A nanobody against a DksA C4-type domain-containing protein

The starting design is a 121-residue nanobody that sits on its target, a DksA C4-type domain-containing protein, mainly through CDR2 and CDR3. All structures and effects here are predictions from a structural model, plausible but untested by experiment.

Target sequence: MNDADLKKRWADAQAIVDALDEQRYELVRQTEKEYLAALDALDAVDKELGDVECLRCKGCRAPIFEGDLYHGGDTPMCLECAPTYQSLIDEPEMFLDEERDHADPDRLRAEYDAHLAAGGSPDDKLVSAHG

Starting nanobody: QVQLQESGGGLVQAGGSLRLSCAASRSISKFNAINWYRQPPGMQRELVATIYSRGRRDYADSVKGRFTISRDRARNTVYLQMNSLKPEDTGVYYCNAIRPYAGYDGTIDYWGQGTQVTVSS

Residues are numbered sequentially along each chain, not by an antibody scheme. The binder's N32, in CDR1, and Y52 and R54, in CDR2, cover target G59, C60, R61 and E80. Binder R56 forms salt bridges with D43 and D46 on a target helix, while lying close to the target's positive R61. In CDR3, R99 pairs with target E91, P100 rests on target K58 and M77, and the stretch from Y101 to Y104 combines backbone hydrogen bonds with packing around target M94 and L96.

The first mutation, P100E, is predicted to be helpful, and this mutant becomes the current lead. Glutamate lies against target K58 and M77 as proline did. An acid may suit the nearby lysine, although no salt bridge appears between them. Contacts also shift elsewhere: binder R57 gains a salt bridge to target D43, and binder R56 no longer crowds target R61, so the benefit may be partly indirect.

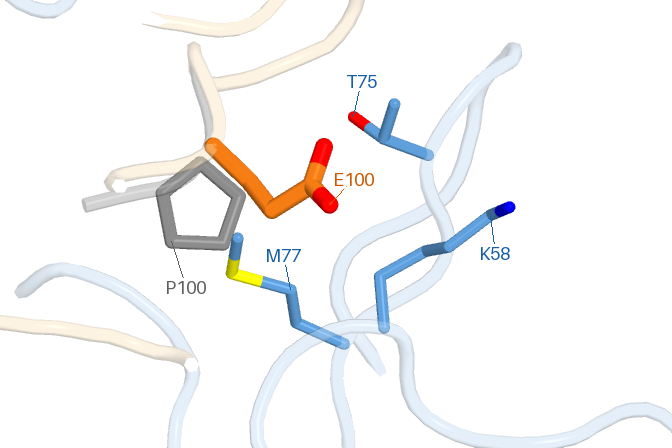
P100E beside target K58, T75 and M77, with the old side chain gray, the new one orange and target residues blue. Each close-up shows one of several predicted models, with close polar atoms joined by dashes; a bond that most other predictions lack is treated as absent in the text.

With R57W, predicted affinity decreases. The arginine lies on target L39 and pairs with D40 and D43. Tryptophan trades those salt bridges for packing along target Y35, L36 and L39, while binder N32 and Y52 lose their hold on target G59 to R61. The bulky ring may be pulling the binder out of register.

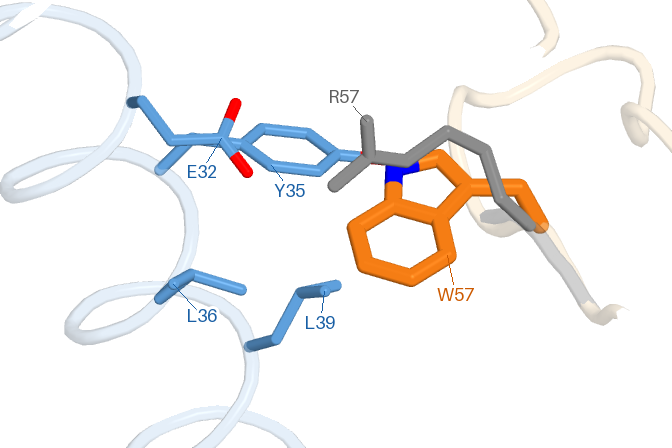
R57W near target E32, Y35, L36 and L39, with the old binder laid onto the new pose.

R57I is predicted to be harmless, but offers no gain and is not kept. Isoleucine retains the contact with target L39 and gives up the salt bridges, while the backbone of binder G55 finds a hydrogen bond to target Y35. The charge at 57 therefore seems replaceable.

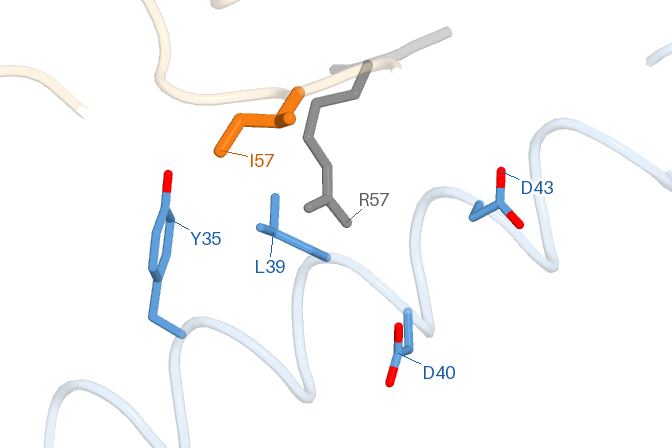
R57I with target Y35, L39, D40 and D43.

The S53L mutant is expected to be a weaker binder. Serine hydrogen-bonds to the backbone of target G59, whereas leucine has no hydroxyl and finds no lasting contact. The salt bridge from binder R57 to target D43 also goes. A small polar side chain probably fits best this close to the target's main chain.

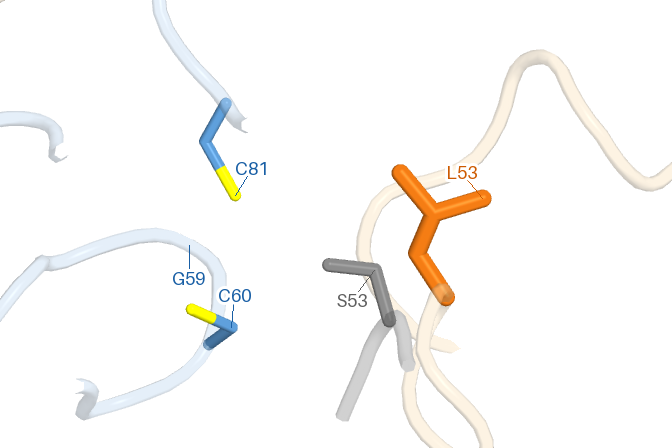
S53L with target G59, C60 and C81.

R54E is predicted to be very harmful. The arginine rests against target C60 and E80, and with glutamate the binder can no longer be placed reliably. Repulsion from E80 is a reasonable guess, though there is no dependable structure to check it against.

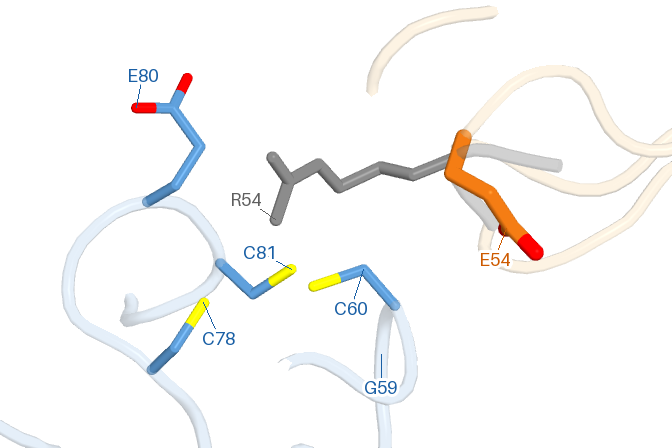
R54E with target G59, C60, C78, E80 and C81.

Predicted affinity is lower for R57K. Lysine keeps the positive charge and still touches target L39, yet fails to reproduce arginine's salt bridges to D40 and D43. Binder G103 also loses a backbone hydrogen bond to target H71. Since isoleucine gave up the same bridges at no apparent cost, their loss cannot be the whole explanation.

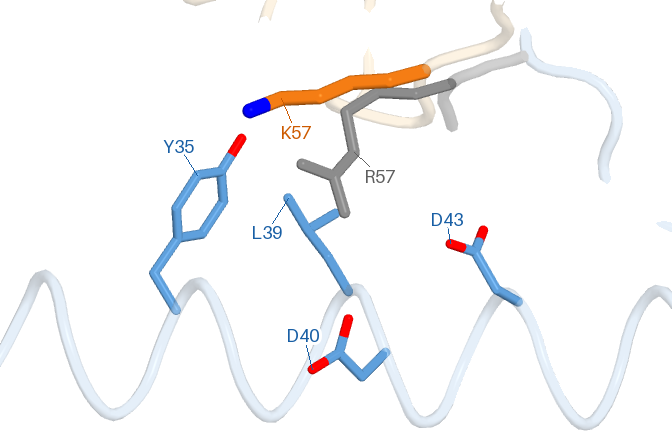
R57K with target Y35, L39, D40 and D43.

Y101F leaves predicted affinity about where it was, and the current lead keeps its tyrosine. Either ring lies against target M94, L96 and H102, and the backbone hydrogen bond to target T75 survives. The hydroxyl appears to contribute little.

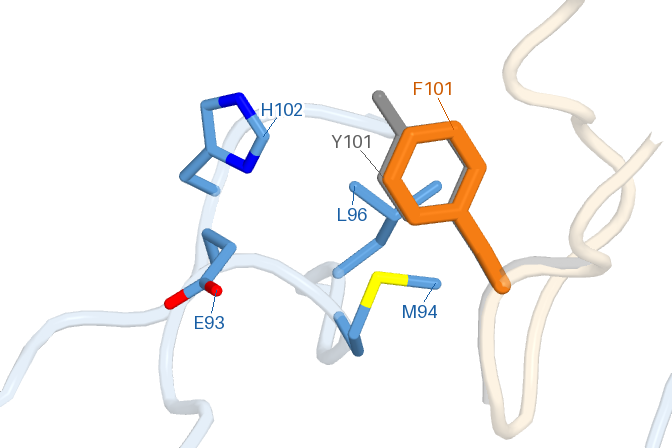
Y101F with target E93, M94, L96 and H102.

With R99P, predicted affinity decreases sharply. Arginine supplies a salt bridge to target E91 and leans on M94, and the mutant has no well-defined bound position. Proline removes the charge and also constrains the backbone near the start of CDR3, and either could be responsible.

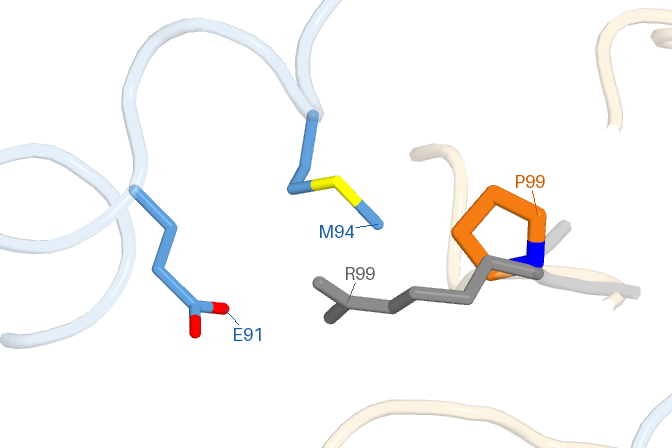
R99P with target E91 and M94.

The G55E mutant is expected to be a much weaker binder. Glycine only grazes target Y35 and L39, yet replacing it leaves no convincing complex. So light a contact does not explain the result. The CDR2 turn may need glycine's flexibility, or an added acid may be unwelcome beside the target's acidic helix.

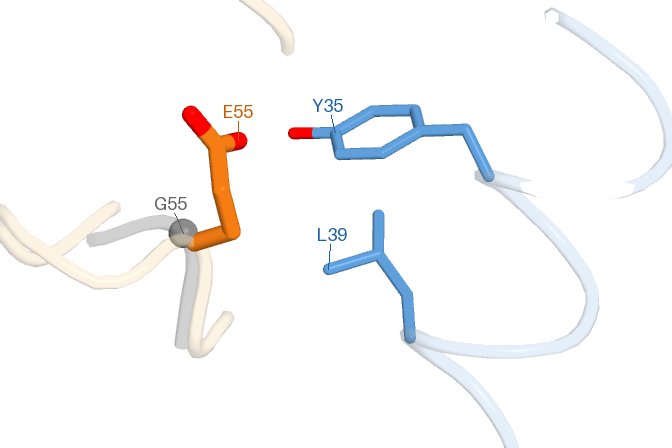
G55E near target Y35 and L39, with the mutant laid onto the earlier design's pose.

I108V is predicted to be harmless, with no advantage that would carry it forward. The shorter valine still reaches target M94, and the loss of the hydrogen bond from binder G103 to target H71 makes no evident difference. Either branched hydrophobic residue seems adequate.

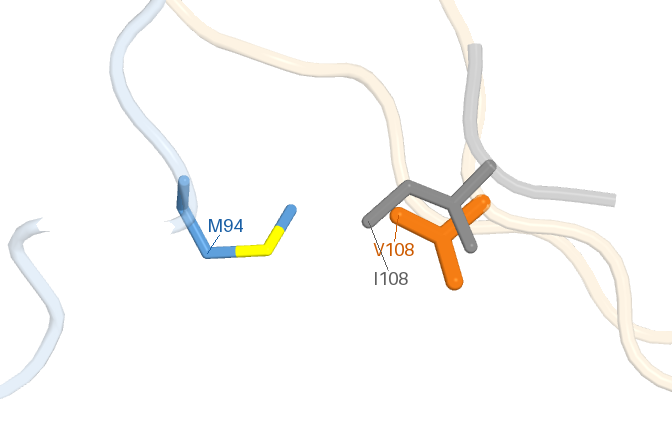
I108V with target M94.

For N32E, predicted affinity is far lower. Asparagine sits against target G59, and the glutamate mutant does not settle into a trustworthy pose. I suspect that a longer, charged side chain is hard to accommodate so near the target's backbone, even with target K58 next door.

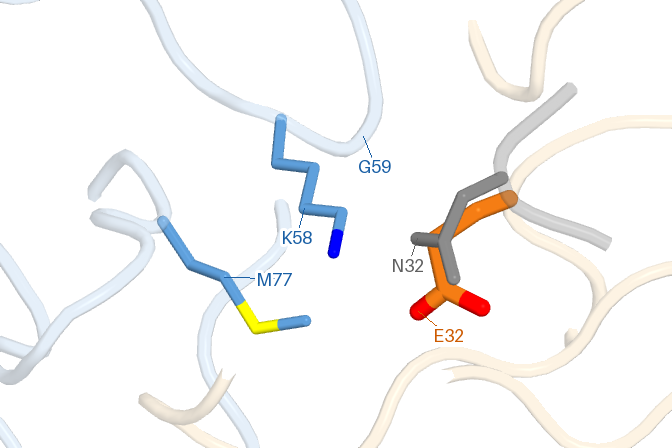
N32E with target K58, G59 and M77.

With R56L, predicted affinity increases, and the mutation joins P100E in the current lead. Arginine forms salt bridges to target D43 and D46 but also lies against the target's R61. Leucine gives up the bridges, keeps the packing against D46 and R61, and adds target L42. Hydrophobic contact with the helix, without a positive charge beside R61, is apparently worth more than the ion pairs.

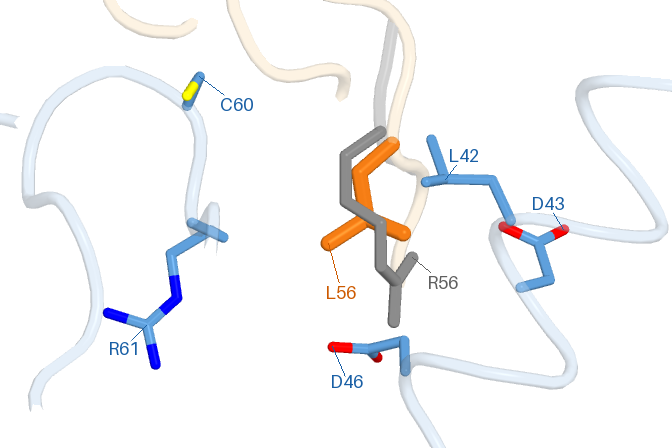
R56L with target L42, D43, D46, C60 and R61.

N32S has little effect on predicted affinity, so asparagine stays. Serine makes the same contact with target G59. Taken with N32E, this suggests that the position accepts compact, neutral side chains, without telling us whether size or charge matters more.

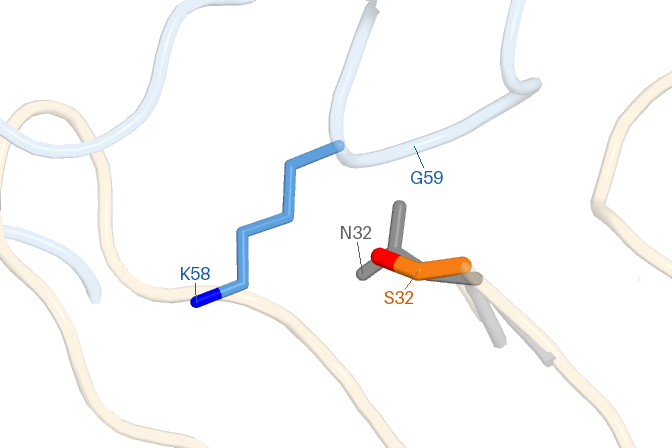
N32S with target K58 and G59.

Y101W is predicted to be harmful. Tyrosine touches target M94, L96 and H102, but tryptophan retains only M94 and loses the backbone hydrogen bond to target T75. The neighbouring binder residue, E100, also comes away from target K58. Since phenylalanine was tolerated, the larger ring system is probably too bulky for this site.

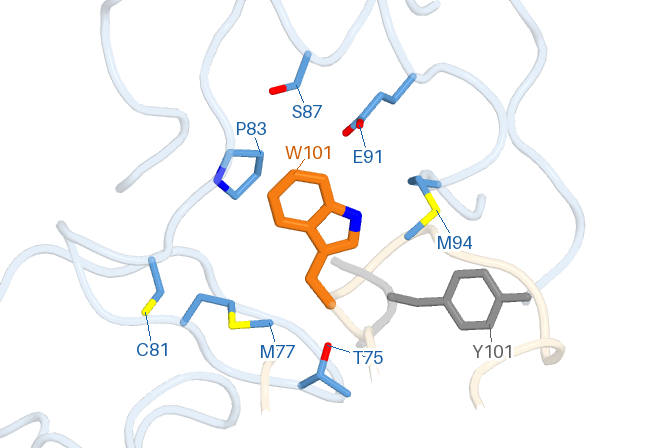
Y101W with target T75, M77, C81, P83, S87, E91 and M94.

The Y104F mutant is expected to bind about as well as the current lead and is not adopted. Phenylalanine stays against target L96, D97 and R100 and picks up E98, while the backbone hydrogen bond to target T75 drops out. The ring seems to do most of the work.

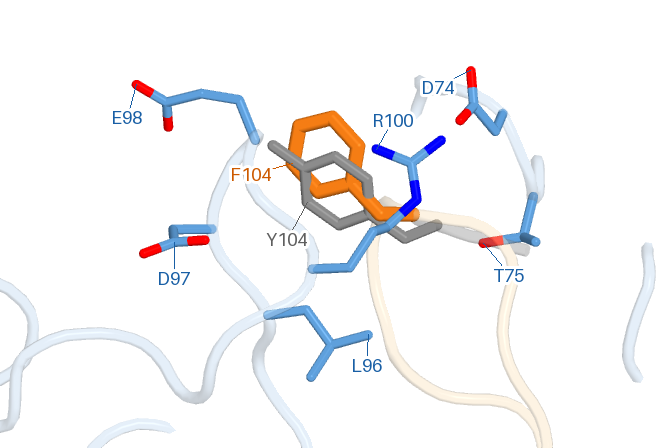
Y104F with target D74, T75, L96, D97, E98 and R100.

Predicted affinity decreases greatly with Y52D. The tyrosine ring covers target C60 and R61, and without it no reliable binding arrangement emerges. Aspartate could in principle pair with R61, but it is short and costly to bury, and it likely cannot replace the ring's broad packing surface.

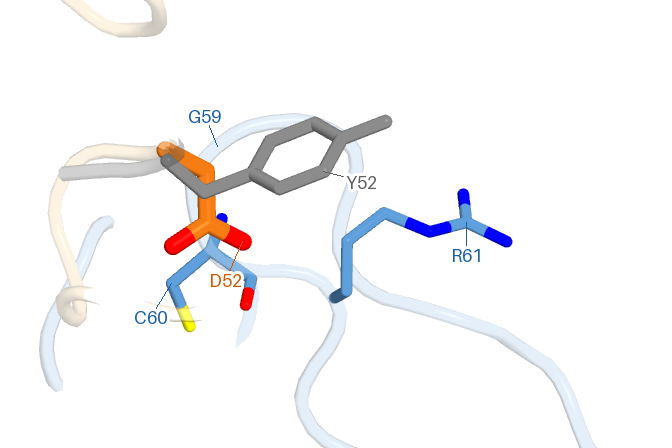
Y52D near target G59, C60 and R61, with the mutant laid onto the earlier design's pose.

The E100W mutant is expected to be a stronger binder and becomes the current lead. Tryptophan keeps the contacts with target K58 and M77 and extends to T75. A broad ring plausibly suits the methionine and the aliphatic part of the lysine, which suggests that this position does not need a negative charge.

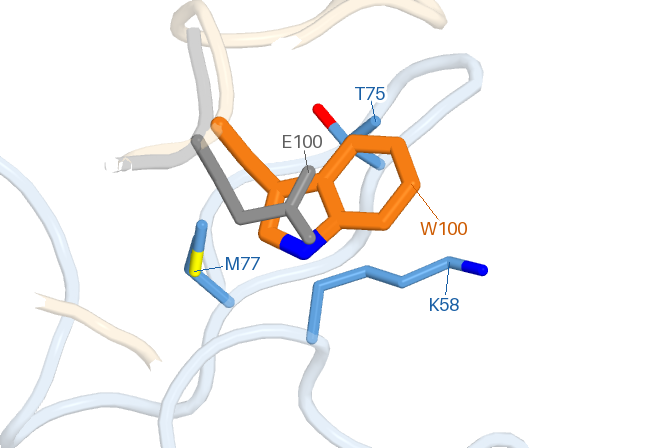
E100W with target K58, T75 and M77.

That mutant is the best design overall. It differs from the start by R56L and P100W, the latter reached by way of glutamate. Its predicted affinity is far higher than the starting design's, though the modelled interface is only moderately certain.

Final nanobody: QVQLQESGGGLVQAGGSLRLSCAASRSISKFNAINWYRQPPGMQRELVATIYSRGLRDYADSVKGRFTISRDRARNTVYLQMNSLKPEDTGVYYCNAIRWYAGYDGTIDYWGQGTQVTVSS

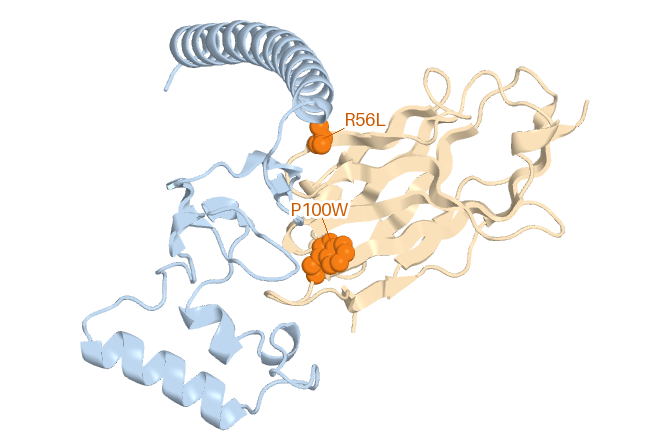
The whole final complex, with the target pale blue, the binder pale orange and the side chains changed from the start, L56 and W100, as orange spheres.

Against this target, the predictions favor hydrophobic packing at binder positions 56 and 100: leucine against target L42, D46 and R61, and tryptophan across target K58, T75 and M77. Around target G59 to R61, they favor the binder's aromatic Y52, a small hydrogen-bonding residue at 53 and a compact neutral one at 32, with glycine kept at 55. Arginine is preferred at 54, beside target E80, and at 99, paired with target E91. Position 57 takes arginine or isoleucine against target L39. Around target M94 and L96, tyrosine or phenylalanine serves at binder positions 101 and 104, and isoleucine or valine at 108, while the CDR3 backbone hydrogen-bonds to target D74, T75 and M94.

The predictions argue most strongly against acidic residues at binder positions 32, 52, 54 and 55, and against proline at 99. They also disfavor leucine at 53, lysine or tryptophan at 57, and tryptophan at 101. Extra bulk is favored where it adds packing while leaving the neighbouring contacts in place.